# Designing a minibinder for ubiquitinyl hydrolase 1

The target is ubiquitinyl hydrolase 1 from Strongyloidea, possibly a single domain of it.

Target sequence: MVVWFDGRLPVERIRFENLSAVIVNVPTCNYIPLWKGRHWYTILRQETGRFFNLDSKLNQPEEITDIVQYCRNLLSRTQDANQLFLVGKGDPSSFLHPE

Starting binder: NNSVANMLAALILALAGVAAEEGKLEVQFGENVIELLKDPKDPKVIKIRVRKLSGKDKDLKKELKEALKDPDFQKHLKKNKAFAGLKFKIIPSQ

Every structure and binding effect here is a computer prediction, not a measurement.

## Helix 1 and strand 1 around target W40

Do N6I, A14W, F29I and K79E leave the binder better or worse than the baseline, the starting design?

Result: Far worse, by prediction. In the baseline, binder N6 hydrogen-bonds to the backbone of target W40, A14 rests against target I23, and F29 against target V2, W40 and F85. Isoleucine's side chain cannot hydrogen-bond, and tryptophan may crowd position 14, but without a reliable model of the complex no single change can be blamed.

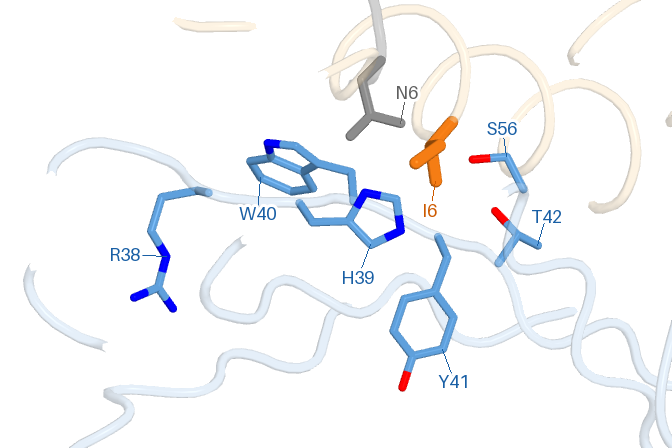
N6I laid onto the baseline's pose near target H39, W40 and Y41, with the old side chain gray, the new one orange and target residues blue. These views use one predicted model apiece and draw its polar contacts as dashes; the discussion ignores those that don't recur across predictions.

Following M7F and L25T, how does the mutant compare with the baseline?

Result: It is predicted to bind far worse. Binder F7 lies against target W40 as M7 does, while position 25 loses a faint contact with target M1. Binder L13 also leaves target L54, and F29 leaves target V2 and W40. Putting a small polar threonine in strand 1 may unsettle the binder's own packing.

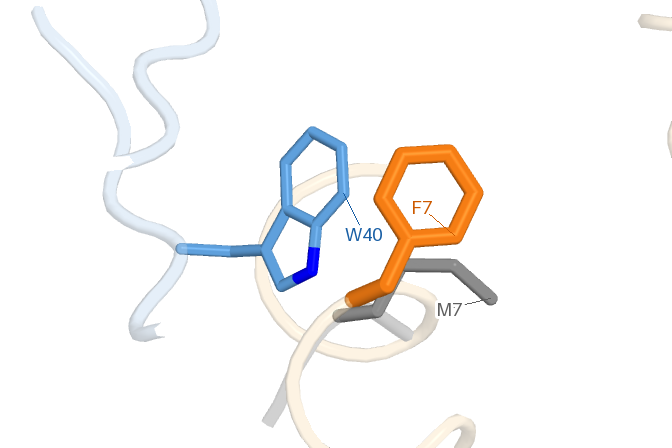
M7F beside target W40.

If only improvements are worth making, does F29Y with K79D qualify?

Result: It doesn't; predicted binding falls steeply, and no dependable pose emerges. Tyrosine adds a hydroxyl to a ring that sits among hydrophobic target V2, W40 and F85. Aspartate reverses the charge of binder K79, which grazes target N59, Q60 and P61. Either could be costly.

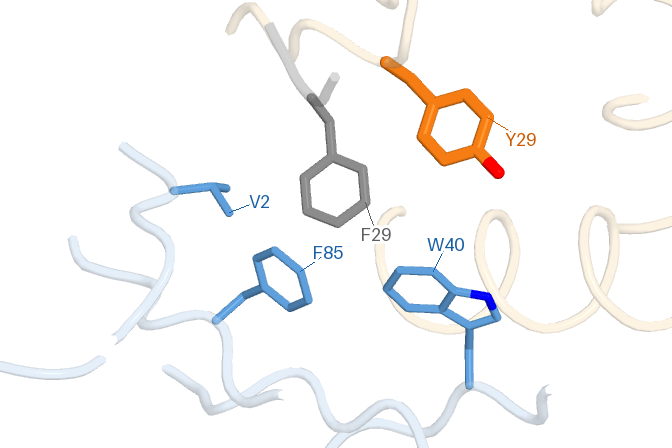
F29Y laid onto the baseline's pose, with target V2, W40 and F85.

Assume N6D and E22R are introduced. Is binding predicted to drop?

Result: Yes, sharply, and the binder's placement becomes uncertain. Aspartate lacks the amide donor of binder N6, so it may not sustain the bond to the target W40 backbone. Binder E22 lies just within reach of target K89, where arginine would bring two positive charges together.

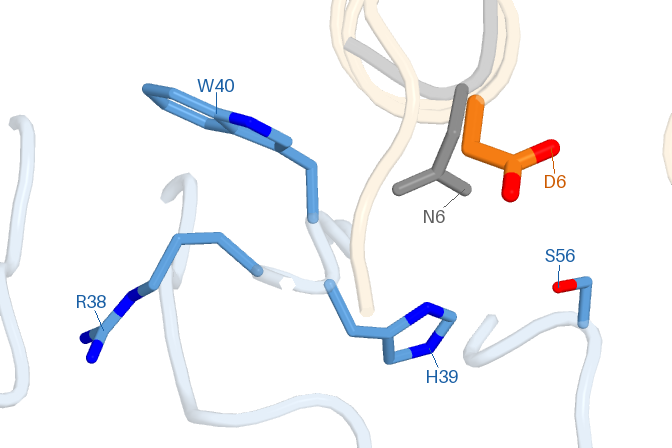
N6D laid onto the baseline's pose, with target R38, H39 and W40.

## Helix 3 and the contact with target K89

Would a mutant with A14F, E21P, E22K and F83W lose its grip?

Result: Yes, its predicted grip loosens greatly, leaving no trustworthy pose. Proline removes binder E21's salt bridge to target K89 and may distort helix 1, while lysine adds positive charge nearby. The other changes enlarge side chains already touching the target, binder A14 at target I23 and binder F83 at target L44 and L54.

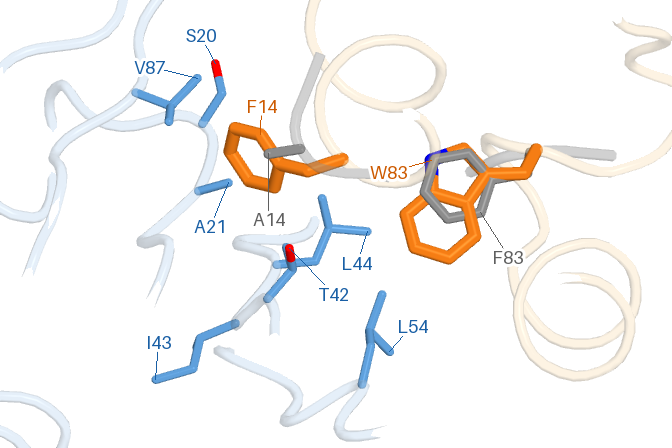
A14F and F83W laid onto the baseline's pose, with target T42, L44, L54 and V87.

Is the binder better or worse with M7Q, F29L, K58D and H76F?

Result: Much worse in the prediction, with no convincing complex. Binder H76 hydrogen-bonds to the backbone of target L54 and D55, which a phenylalanine ring cannot do. Binder M7 and F29, both against target W40, become more polar and smaller respectively. Binder K58 has no lasting target contact. These effects cannot be separated.

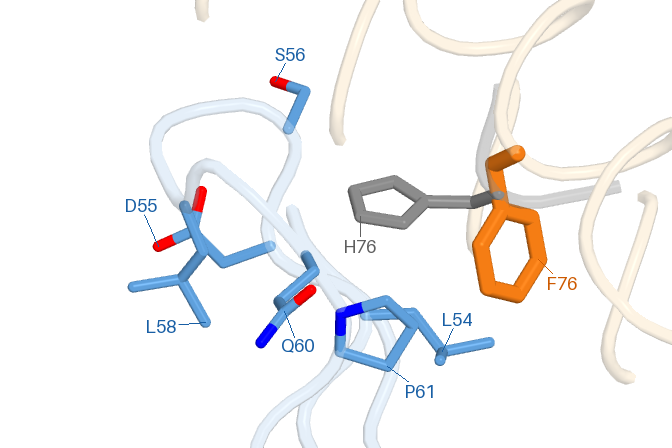
H76F laid onto the baseline's pose, with target L54, D55, S56 and P61.

After E21D and K81F, how does binding compare with the baseline?

Result: The mutant is predicted to bind better and becomes the baseline, carrying both changes forward. The shorter binder D21 keeps the salt bridge to target K89, and position 81 stays off the target. Helix 3 gains contacts: binder H76 with target S56, K79 with the target L58 backbone, and N80 with target L54. Meanwhile binder L11 leaves target I23, and V27 and F29 leave target V2, suggesting a shift in how the binder sits.

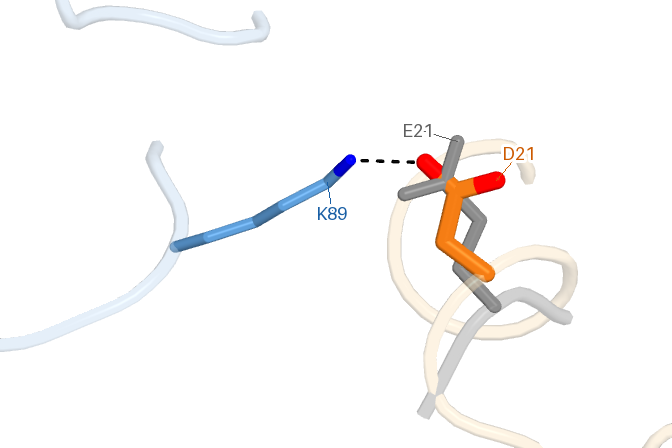
E21D beside target K89.

## The middle of helix 1 and target T42

Does A10E with E22R earn a place as an improvement?

Result: No; predicted binding drops heavily, and the pose is unresolved. Binder A10 nestles against target W40 and Y41, with its backbone bonded to target T42. Glutamate may be too long or too charged for that site. Arginine again puts positive charge near target K89, so the cause is ambiguous.

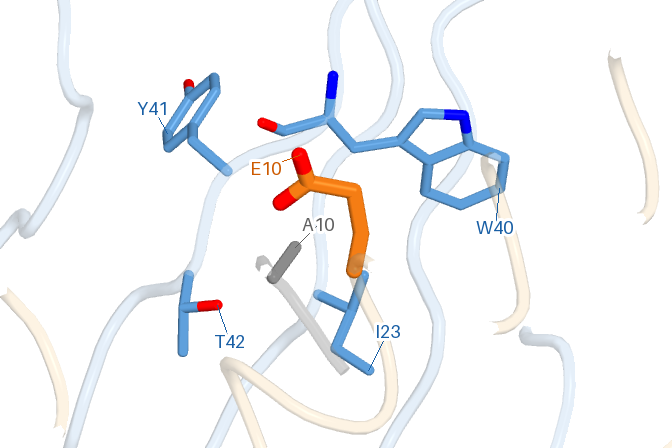
A10E with target I23, W40, Y41 and T42.

Suppose A14G, D21E, H76Y and Q94N are made. Is binding expected to drop?

Result: Yes, it is predicted to drop. Glycine gives up binder A14's packing against target I23, T42 and V87. Binder E21 keeps the salt bridge, Y76 bonds to the target L54 backbone, and position 94 stays clear. Binder K79 loses its bond to target L58, although binder L15, V18 and F83 gain packing. These mixed effects single out no culprit.

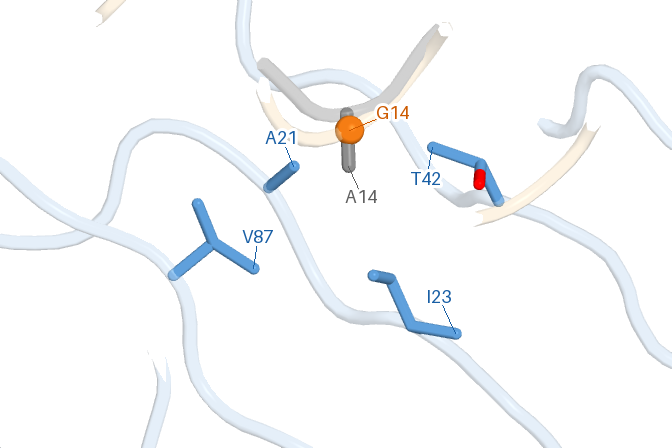
A14G with target A21, I23, T42 and V87.

Would L13I, L15A, L25A and D59E weaken the binder's hold?

Result: Yes, its predicted hold is far weaker, with no credible pose. In the baseline, binder L13 meets target T42 and L54, L15 brushes target V2 and V87, and L25 and D59 make no lasting contact. Trimming two leucines to alanine may hollow out the binder's own fold.

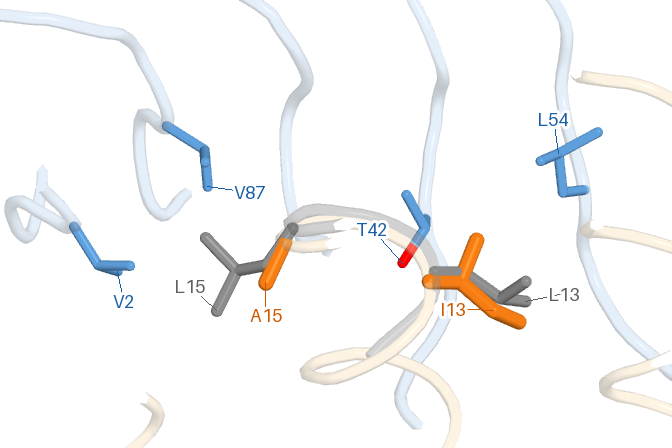
L13I and L15A with target V2, T42, L54 and V87.

Do L13I and N80S make the binder better or worse?

Result: Better, by prediction, and both changes enter the baseline. Binder I13 keeps its contact with target T42 but not L54, and the smaller S80 only skims target L54. Lost packing does not explain a gain. The outcome does suggest that L13I alone does not account for the previous mutant's decline.

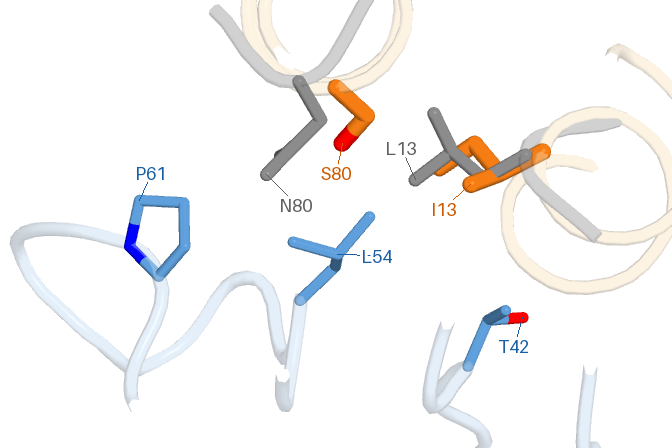
L13I and N80S with target T42, L54 and P61.

With A10N and D21Q, how does the mutant measure up?

Result: It is predicted to bind comparably, so the baseline stands. Binder N10 keeps its packing and adds hydrogen bonds to target W40 and T42, showing that a neutral amide can fit here. Binder Q21 trades the salt bridge to target K89 for a hydrogen bond, V18 reaches target G88, and N6 loses a bond to target H39. Gains and losses may cancel.

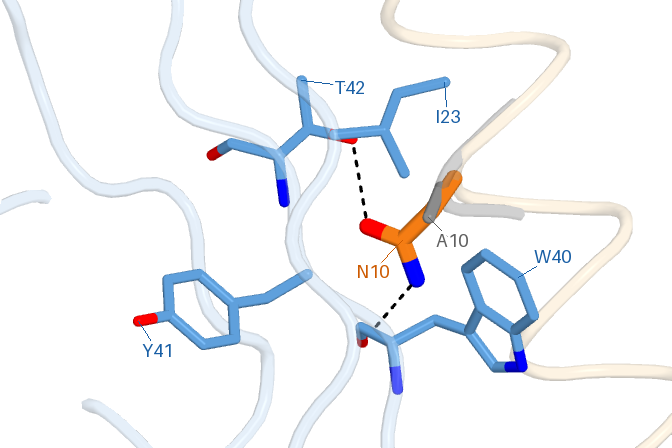
A10N with target I23, W40, Y41 and T42.

Does the combination of A14G, L15V, F29L and E31N count as an improvement?

Result: It does; predicted binding rises, and all four changes join the baseline. Binder G14 only grazes the patch around target I23, T42 and V87, V15 remains marginal, and positions 29 and 31 stay off the target. Yet binder S3 now bonds to the target R38 backbone, while V18 and E22 settle against target G88 and K89. Smaller side chains may let helix 1 seat differently. A14G and F29L also occur in poorer mutants, so their value may depend on the accompanying changes.

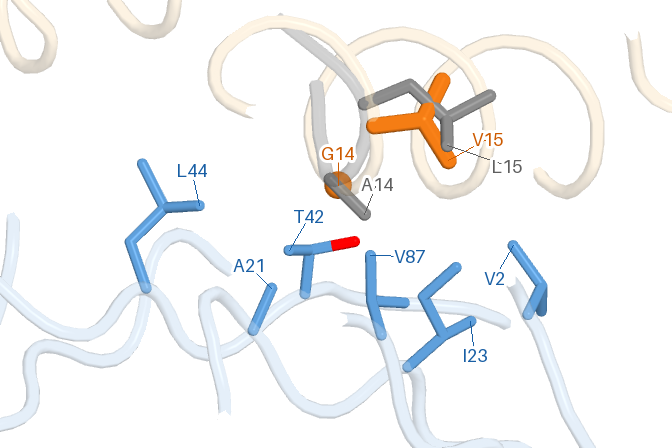
A14G and L15V with target V2, I23, T42 and V87.

## The start of helix 1 and the patch at target L54

If N1Q and M7F are introduced, is binding predicted to fall?

Result: No, it is predicted to stay level, and neither change is kept. Binder F7 takes over the packing against target W40, position 1 loses a faint touch on target T28, and binder S3 loses its bond to target R38. Tolerance of F7 here points toward L25T in the earlier decline, though the baseline differs.

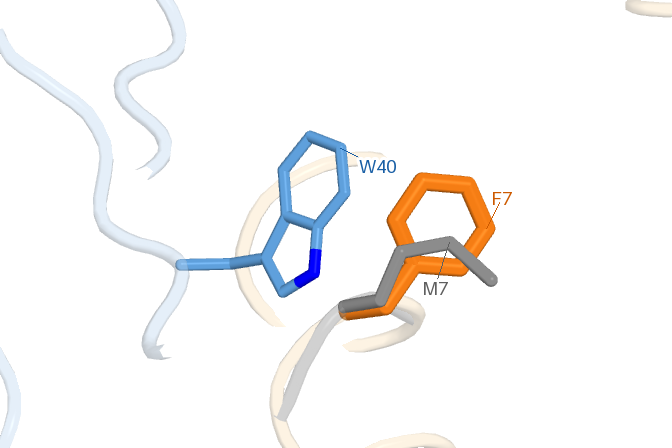
M7F with target W40.

Would V4L, D59E, Q74R and S80N loosen the grip?

Result: Yes, the predicted grip loosens. Binder positions 4, 59 and 74 have no lasting target contact before or after. Restoring N80 brings back packing on target L54, and binder F83 gains target L44, so the contacts do not explain the loss. It is consistent with a preference for serine at 80, without isolating that change.

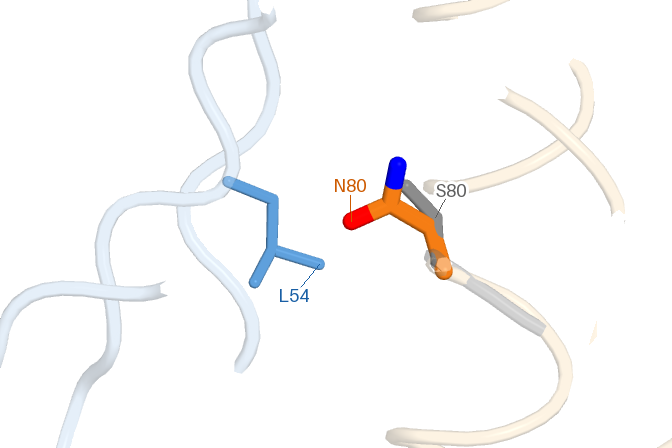
S80N beside target L54.

Do N6S and H76Y leave binding better or worse than the baseline?

Result: Neither; predicted binding is about equal, and the baseline stays. Binder S6 keeps the bond to the target W40 backbone but loses the one to target H39. Binder Y76 retains target S56, adds packing on target L54 and D55, and bonds to the L54 backbone. The extra contacts bring no net benefit.

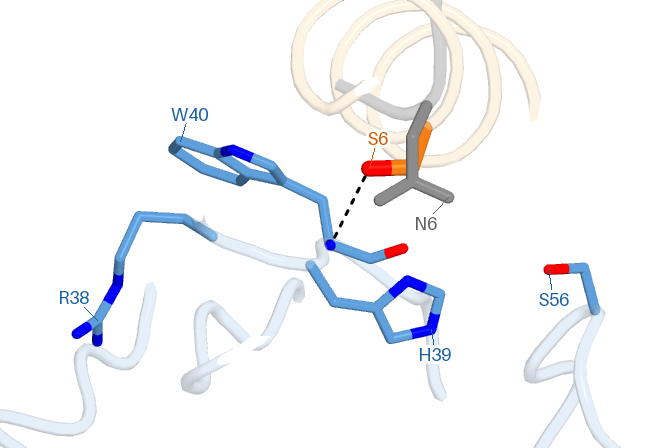
N6S with target R38, H39 and W40.

## What this target wants

The best design carries L13I, A14G, L15V, E21D, F29L, E31N, N80S and K81F. It has a confidently modelled interface and is predicted to bind far better than the start.

Final binder: NNSVANMLAALIIGVAGVAADEGKLEVQLGNNVIELLKDPKDPKVIKIRVRKLSGKDKDLKKELKEALKDPDFQKHLKKSFAFAGLKFKIIPSQ

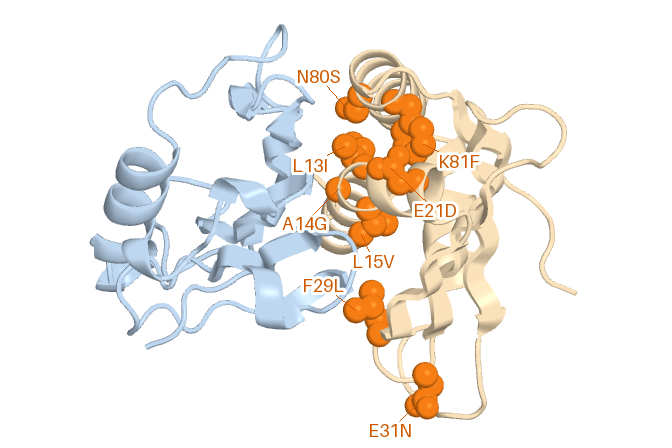
The whole final complex, with the target pale blue, the binder pale orange and side chains that differ from the start as orange spheres.

The predictions favor a helix laid along target R38 to T42. Binder position 6 suits a neutral hydrogen-bonding side chain, asparagine or serine, and position 7 a hydrophobic one against target W40. Position 10 accepts alanine or asparagine, isoleucine at 13 meets target T42, and 14 is best kept small. Farther along, binder V18 and the acidic D21 and E22 engage target K89.

On helix 3, the predictions favor histidine or tyrosine at 76 beside target S56, lysine at 79 bonding to the target N59 backbone, and phenylalanine at 83 against target Q46, F52, L54 and P61.

Changes to avoid, though seen only in combinations, are bulky rings at binder position 14, proline at 21, positive charge at 22, acids at 6, 10 or 79, and shrinking L25. Added contacts alone do not reliably improve predicted binding.